The binder covers a patch where two helices and a neighboring loop meet on the surface of an iron-molybdenum cofactor-binding protein from a Candidatus Bathyarchaeota archaeon. Proline, leucine, isoleucine and alanine make the patch partly hydrophobic, with arginine, lysine and glutamate alongside. All structures and binding changes here come from a computer model's assessment of each interface, not from experiment.

Target sequence: MRIAIPTEGKRKLSNKVADTFSRTSKFTIVTIKDSKIDSVELISNPGETPERGAGPLAARALKENNVDLVLTGEMGPGAKNILDALNIEIKLVEQGKSVKEVVSPYIESG

Starting binder, a 90-residue minibinder: NNEEELEESLFEEFSESREIFEELFEKILREKLKELRGKSPEEALEEIRKFLRKQRETFMEYMLEVMKERGASEEIMIRVLRRMFPDLFQ

The two are predicted to dock like this:
Amino acid sequence: MRIAIPTEGKRKLSNKVADTFSRTSKFTIVTIKDSKIDSVELISNPGETPERGAGPLAARALKENNVDLVLTGEMGPGAKNILDALNIEIKLVEQGKSVKEVVSPYIESG
Amino acid sequence: NNEEELEESLFEEFSESREIFEELFEKILREKLKELRGKSPEEALEEIRKFLRKQRETFMEYMLEVMKERGASEEIMIRVLRRMFPDLFQ
């Protein structure tokens, strides 16, 4: 299972969930296998800078990266509809929590 | 005026967004076509028609959500929809 979290920083698990989805600078991609973190990647969000079309660009980037689930603090208008059509699940989480905190439900607890 | 400026801004945004959207769904359609290789021509055509209908509905819903957030009146929404989908308003 591949989980995307909108983030602003260059760190990985310690990055914080960003305030925005479609115009975040990066997505942190956490791959879960057998209820354990298999990998953590950063990708740049092509929706960050263009004047128009941020939502479709962000959604395309997530689909191209085989994302199954988005954990985000907010979801802008229309972006939800696009992600639903792409079969990408969305769950709202508290902004400002770390990536590690918000993915913890999907891994074996210590 | 402000209404005319909003209409033009929305039309330009959706024209650009449509291109991105169509590219995204074209990739999904290509993957779908691989699944359809084992089906009869009639079954394959019905699946393609369903896919294209869903694509159009998804983009229309996206447009409506954006226009609502921008405070567009119903009149402006209809005008933008008419320009984006002229065949629906013949």
């Amino acid at each position: 299972m591949r989980i995307a979290i909108p983030t602003e920083g260059k760190r990985k698990l310690s990055n914080k969930v960003a305030d925005t989805f479609s115009r975040t600078s990066k997505f942190t991609i956490v791959t879960i296998k057998d209820s354990k973190i298999d990998s953590v990647e950063l990708i740049s969000n092509p929706g960050e800078t263009p004047e128009r079309g941020a939502g479709p660009l962000a959604a395309r980037a997530l689909k191209e990266n085989n994302v199954d689930l988005v954990l985000t603090g907010e979801m802008g208008p229309g972006a939800k509809n696009i992600l639903d059509a792409l079969n990408i699940e969305i769950k709202l989480v508290e902004q400002g929590k770390s990536v590690k905190e918000v993915v913890s439900p999907y891994i074996e607890s210590g | 005026n402000n209404e005319e400026e909003l209409e033009e801004s929305l039309f330009e945004e959706f024209s650009e967004s449509r291109e991105i959207f169509e590219e995204l769904f074209e990739k999904i359609l290509r993957e779908k076509l691989k699944e359809l290789r084992g089906k009869s021509p009639e079954e394959a055509l019905e699946e393609i028609r369903k896919f294209l209908r869903k694509q159009r509905e998804t983009f229309m819903e996206y447009m409506l959500e954006v226009m609502k957030e921008r405070g567009a009146s119903e009149e402006i929404m209809i005008r933008v929809l008419r320009r984006m989908f002229p065949d629906l308003f013949q």

The binder's first helix runs past the target's Arg52, Pro56, Arg60, Lys63 and Leu86, while its second lies against the stretch from Pro77 to Ala85. Every mutation is in the binder, and each design is compared with the parent, the best design so far.

What does F25E/E69I do to the starting binder?

Prediction: The calculation disfavors it. In the parent, Phe25 rests on the target's Ala85 and Leu86, and Glu69 on its Pro77. A carboxylate beside those nonpolar residues may be costly, but the model cannot place this variant reliably, so neither mutation can be singled out. The parent stays.

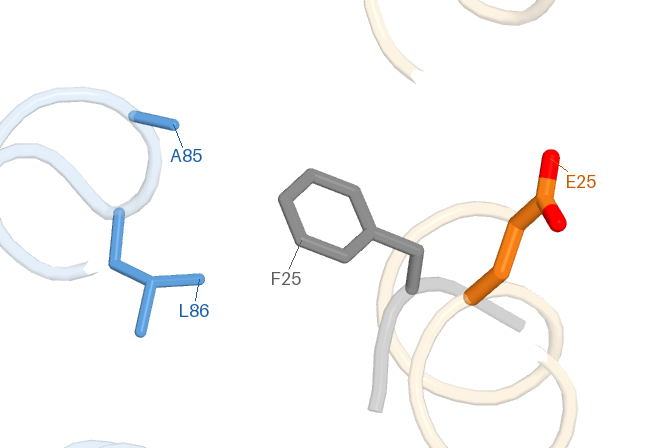
F25E overlaid on the parent's pose near Ala85 and Leu86, with the old side chain gray, the new one orange and target residues blue. Dashes in these pictures mark polar contacts in a single prediction; only those that persist from model to model count as bonds in the text.

How does E12V/E16Q/E23K/E65Y compare?

Prediction: It is predicted to weaken binding, and is dropped. The parent's Glu12 and Glu16 form salt bridges with the target's Arg52, Glu23 pairs with its Arg60, and Glu65 lies against its Pro77 and Gly78. The new pose is uncertain, but removing these acids and putting lysine opposite an arginine plausibly spoils the charge match.

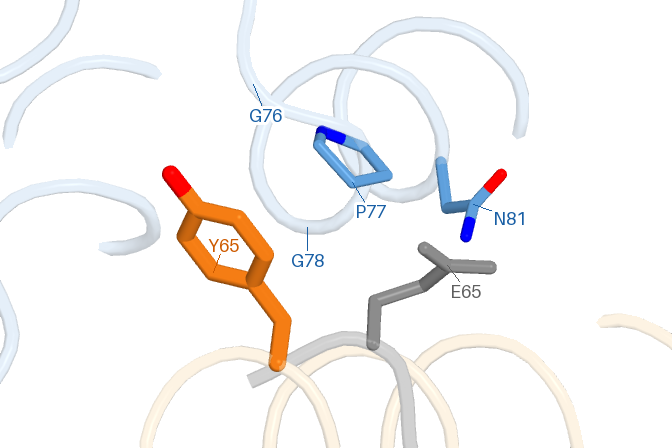
E65Y with the target's Gly76, Pro77, Gly78 and Asn81.

What about I20V/L24M/L45R/E61K?

Prediction: The predicted effect is positive, and this becomes the parent. Val20 keeps isoleucine's contacts with the target's Pro56 and Leu57 and adds Arg60. Met24 stays on the target's Arg60 and Leu86 while trading Lys63 for Ala59, perhaps because a flexible, unbranched chain fits better there. Positions 45 and 61 have little or no target contact before or after, so the first-helix pair is the likelier cause.

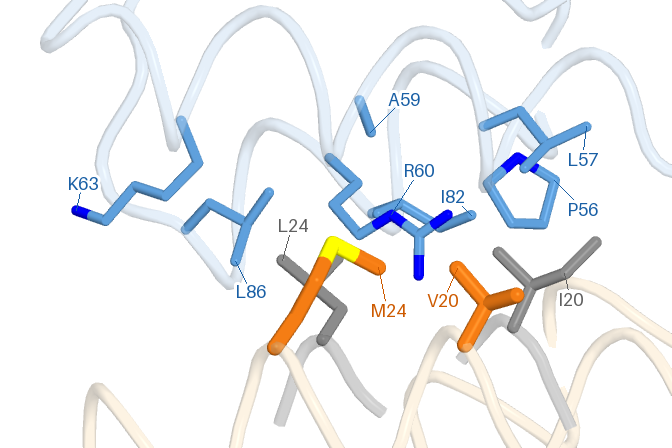
L24M and I20V among the target's Pro56, Leu57, Ala59, Arg60 and Leu86.

Where does E3L/E23D/Q55M/L88F lead?

Prediction: This set is predicted to boost binding and is carried forward. Only position 23 contacts the target steadily. Aspartate keeps the salt bridge to Arg60, though it sits near the like-charged Glu64. Elsewhere, the binder's Met24 picks up the target's Ile82 and Lys54 meets its Ala85, while Glu13 loses a hydrogen bond to the backbone of the target's Gly53. The gain cannot be assigned to one mutation.

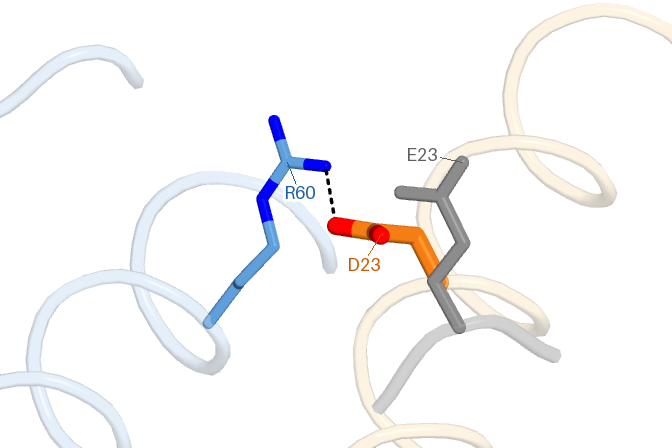
E23D beside the target's Arg60.

What happens with E13Q alone?

Prediction: Predicted binding is essentially unchanged, so the parent remains. Glutamine leans on the target's Arg52 just as glutamate does, suggesting that this contact needs no negative charge. The binder's Glu16 also loses its salt bridge to Arg52, at no apparent net cost.

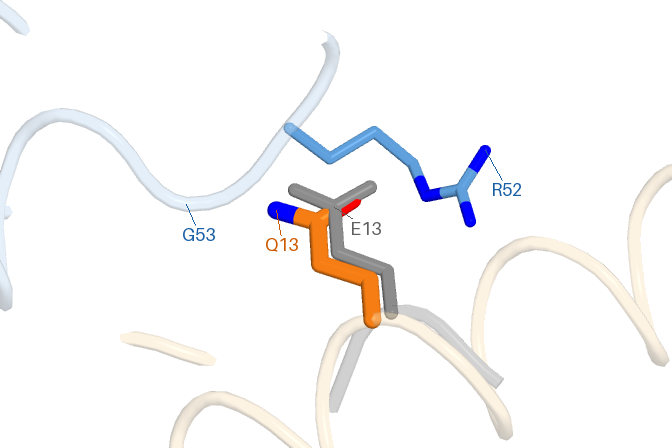
E13Q next to the target's Arg52 and Gly53.

How does the model treat E13Y/S17F/F21Y/I28M?

Prediction: It is strongly disfavored by the calculation and set aside. In the parent, Glu13 meets the target's Arg52, Ser17 grazes Gly53 and Pro56, Phe21 rests on Ile82, and Ile28 on Lys63 and Leu86. Larger aromatic side chains could crowd this face of the helix, although no dependable pose emerges to confirm it.

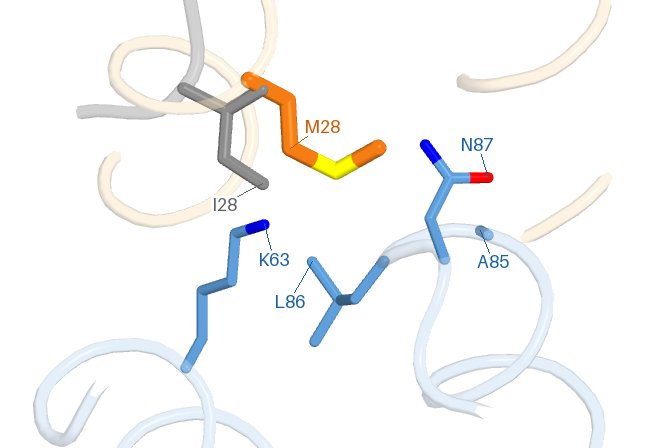
I28M near the target's Lys63, Ala85, Leu86 and Asn87.

What is the effect of F25K/K27L?

Prediction: The pair is predicted to strengthen binding, making it the new parent. Lys25 gives up phenylalanine's contacts with the target's Ala85 and Leu86. Leu27 replaces a salt bridge to the target's Glu64 with packing against Lys63 and Glu64, whose carbon stems can cushion a nonpolar side chain.

Nearby, the binder's Glu31 gains a salt bridge to Lys63, Phe21 reaches Pro56, and Asp23 packs against Arg60, clear of Glu64. Lys61 and Tyr62 lose the target's Asn81 and Gly78, respectively. A better seating of the first helix may outweigh the losses.

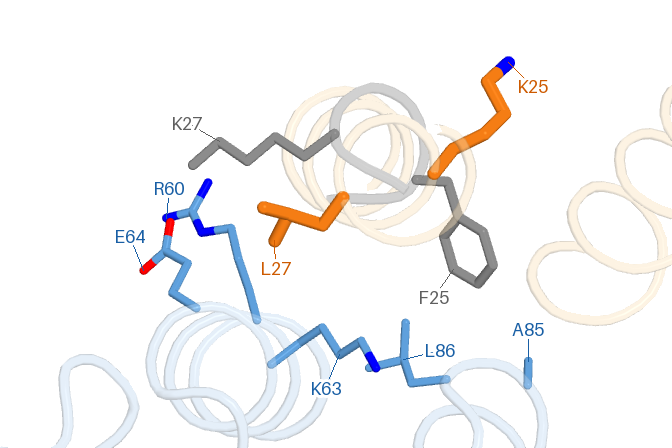
K27L and F25K with the target's Arg60, Lys63, Glu64, Ala85 and Leu86.

And L27A/R70F?

Prediction: The predicted effect is strongly negative, and the parent stands. Alanine is probably too short to reproduce Leu27's packing on the target's Lys63 and Glu64, whereas Arg70 only brushes its Arg52. That points toward position 27, but the variant's pose is unresolved and the phenylalanine could contribute.

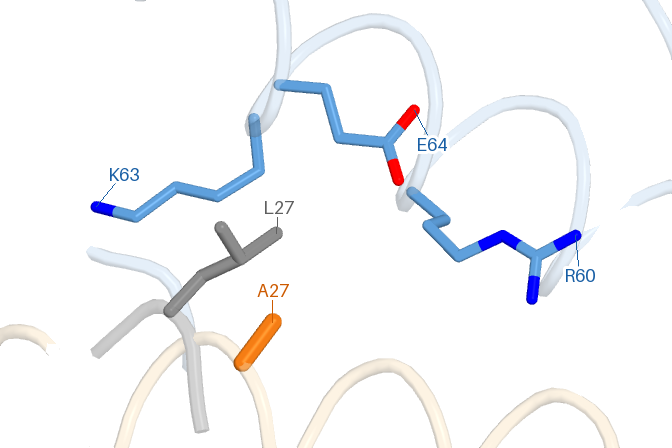
L27A opposite the target's Arg60, Lys63 and Glu64.

What does I28A do by itself?

Prediction: The calculation favors it, and Ala28 is kept. Isoleucine packs against the target's Lys63 and Leu86, while alanine hardly reaches them, so added contact does not explain the gain. Alanine suits helices better than the beta-branched isoleucine, and its small size may leave neighboring side chains room to settle.

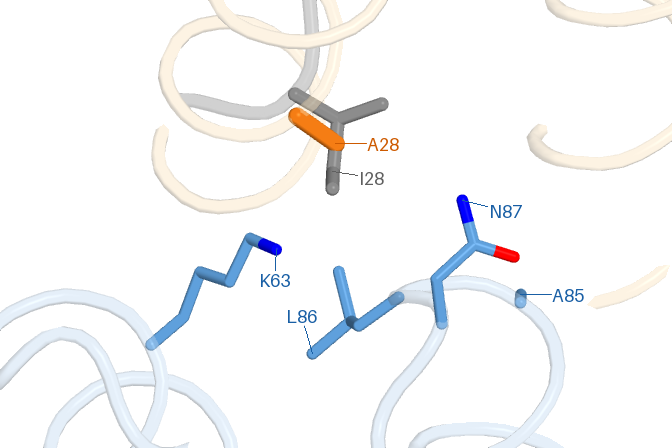
I28A beside the target's Lys63, Ala85, Leu86 and Asn87.

How does E13M/A28L fare?

Prediction: It is predicted to diminish binding sharply and is discarded. Met13 still lies on the target's Arg52, and Leu28 now presses on its Leu86, but the binder's Leu27 loses Lys63 and Glu64. New contacts from the binder's Glu12, Lys61 and Tyr62 do not compensate. Bulk at 28 may push its neighbor away, though Met13 could share the blame.

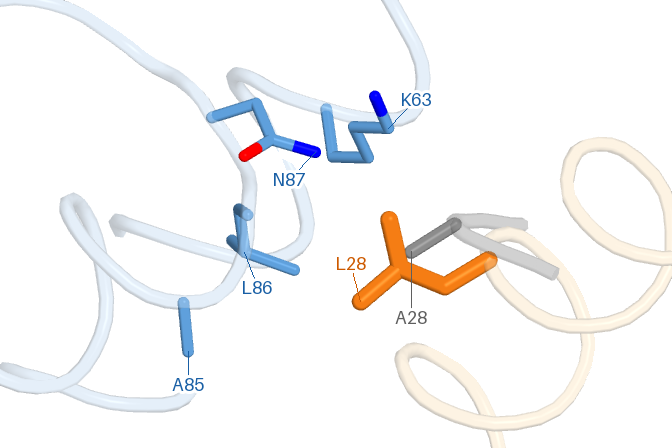
A28L with the target's Lys63, Ala85, Leu86 and Asn87.

What comes of F21I/E65V?

Prediction: The predicted effect is negative, leaving the parent in place. Phe21 spans the target's Pro56 and Ile82, and the smaller isoleucine holds neither. Val65 exchanges glutamate's hydrogen bond to the backbone of the target's Gly78 for contact with Pro77. The binder's Tyr62 adds Gly78 and Ile82, apparently too little to offset these losses.

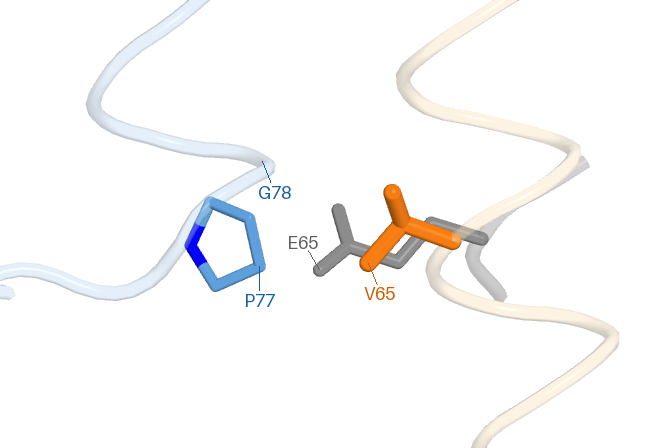
E65V beside the target's Pro77 and Gly78.

How about S9D/Y62S?

Prediction: This design is predicted to weaken binding greatly and goes no further. Ser9 only skims the target's Arg52, while Tyr62 packs on its Pro56. Aromatic rings pair well with proline, and serine offers no comparable surface. That is the likelier explanation, though the model finds no convincing placement for the variant.

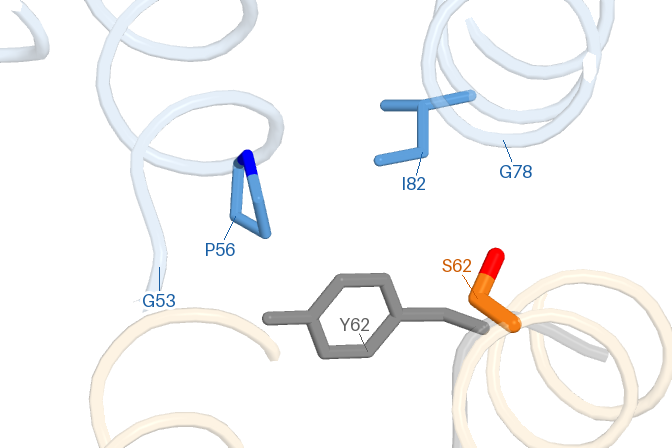
Y62S overlaid on the parent's pose, with the target's Gly53, Pro56, Gly78 and Ile82.

What does M24L/L27A/A28I/E65L bring?

Prediction: The calculation disfavors the combination, so the parent holds. Met24 reaches the target's Pro56, Ala59, Arg60, Ile82 and Leu86; leucine keeps only Arg60 and Leu86 and adds Lys63. Ala27 lets go of the target, while Ile28 regains Lys63 and Leu86. Leu65 swaps the hydrogen bond to the target's Gly78 for packing on Pro77 and Asn81, and the binder's Thr58 shifts from Ile82 to Asn81. Thinner coverage of the hydrophobic center is a plausible cause.

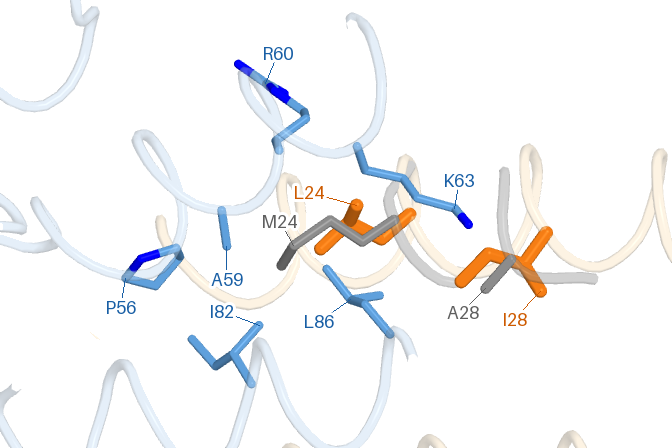
M24L and A28I with the target's Pro56, Ala59, Arg60, Lys63, Ile82 and Leu86.

What follows from D23L/A28S/Y62F/E65D?

Prediction: The predicted effect is negative and large, and these mutations are left behind. Leu23 touches the target's Arg60 but cannot form a salt bridge, and the shortened Asp65 misses its Gly78 backbone. Ser28 and Phe62 roughly preserve the old contacts, while the binder's Met24 slips off Pro56. The missing polar interactions may account for much of the drop.

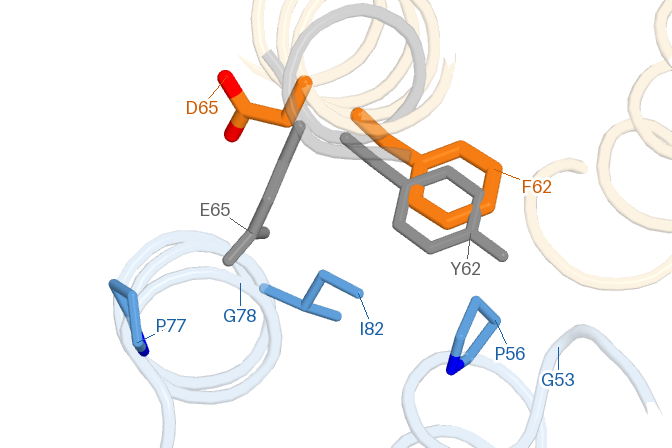
Y62F and E65D near the target's Gly53, Pro56, Pro77, Gly78 and Ile82.

Does D23E make a difference?

Prediction: It is predicted to diminish binding, so Asp23 stays. Both acids pack on the target's Arg60 and form a salt bridge with it, but the longer glutamate also approaches its Glu64. In this parent, aspartate seems to collect the attraction while avoiding the repulsion.

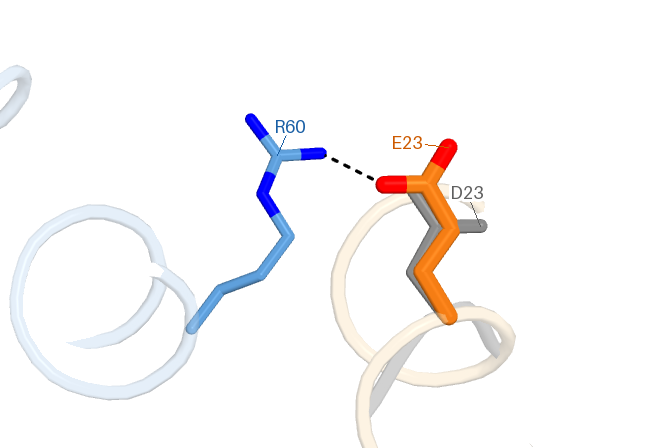
E23D's reverse, D23E, beside the target's Arg60.

What is the result of F51V/E65M?

Prediction: The calculation favors this pair, which joins the parent. Met65 replaces the hydrogen bond to the target's Gly78 with packing on that glycine, whose lack of a side chain leaves the backbone accessible. Position 51 has no lasting target contact either way, but the binder's Met55 now reaches the target's Leu86. The smaller Val51 may permit that shift, so either mutation could matter.

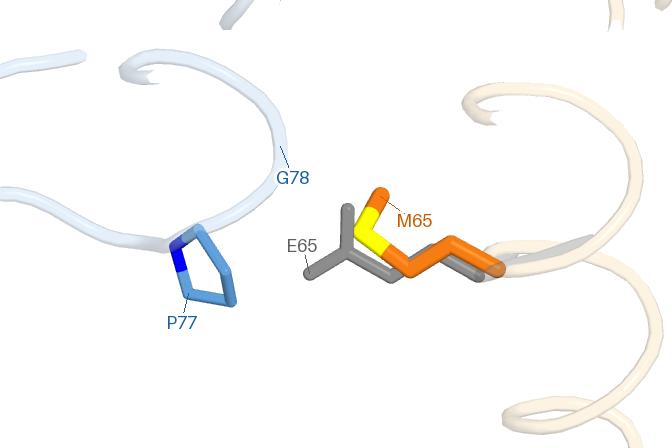
E65M with the target's Pro77 and Gly78.

How does E13K/E16I turn out?

Prediction: It is predicted to weaken binding substantially and is not adopted. Lys13 still packs on the target's Arg52 but brings a like charge, and Ile16 loses glutamate's salt bridge without a replacement. Since E13Q sheds that bridge harmlessly, the likelier problem is the overall swing toward positive charge beside the arginine.

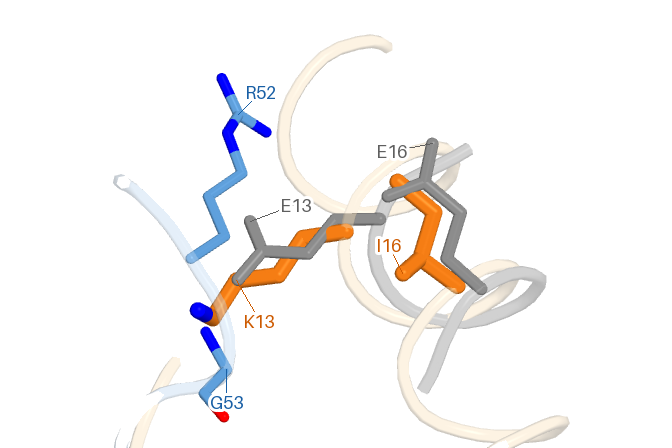
E13K and E16I near the target's Arg52 and Gly53.

What does the model make of E13S/L27G/E31K/Y62H?

Prediction: The calculation strongly disfavors it, and the parent is retained. The parent's Glu13 rests on the target's Arg52, Leu27 on Lys63 and Glu64, and Tyr62 on Pro56, while Glu31 pairs with Lys63. Smaller side chains, a helix-loosening glycine and a charge reversal could each hurt, and without a trustworthy pose they cannot be separated.

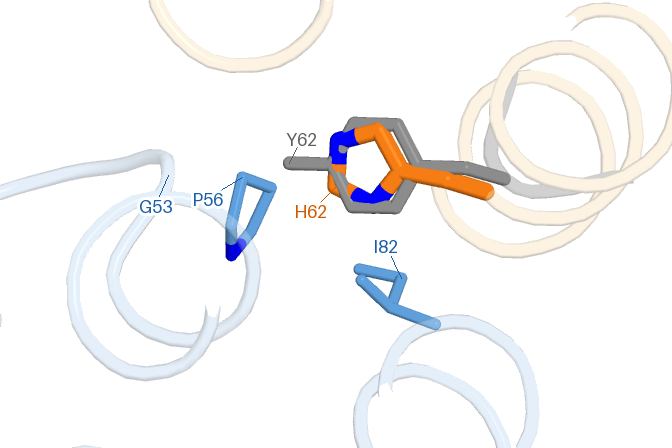
Y62H overlaid on the parent's pose, with the target's Gly53, Pro56 and Ile82.

The best design overall is the one produced by F51V/E65M. It carries E3L/I20V/E23D/L24M/F25K/K27L/I28A/L45R/F51V/Q55M/E61K/E65M/L88F, has a confidently modelled interface, and is predicted to bind far better than the starting binder.

Final sequence: NNLEELEESLFEEFSESREVFEDMKELALREKLKELRGKSPEEAREEIRKVLRKMRETFMKYMLMVMKERGASEEIMIRVLRRMFPDFFQ

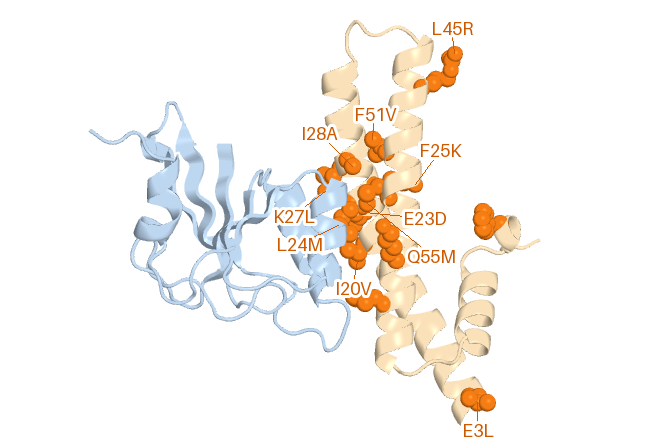
The final complex, with the target pale blue, the binder pale orange and side chains that differ from the start as orange spheres.

For this target, the predictions favor a nonpolar center with matched charges around it. The binder's Val20, Phe21 and flexible Met24 cover the surface formed by the target's Pro56, Leu57, Ala59, Ile82 and Leu86. From the second helix, Tyr62 rests on the target's Pro56, Met65 on Gly78, and Lys54, Met55 and Thr58 along Ile82, Ala85 and Leu86. Around the edge, the favored binder has Glu13 and Glu16 by the target's Arg52, a short Asp23 at Arg60, Glu31 at Lys63, and Leu27 across Lys63 and Glu64.

The calculations argue against bulk at binder position 28, shrinking 21 or 27, replacing Tyr62, and placing positive charges opposite the target's arginines or Lys63. Only the preferences for alanine over isoleucine at 28 and aspartate over glutamate at 23, along with the tolerance for glutamine at 13, rest on single mutations. The rest are inferred from mutations made together.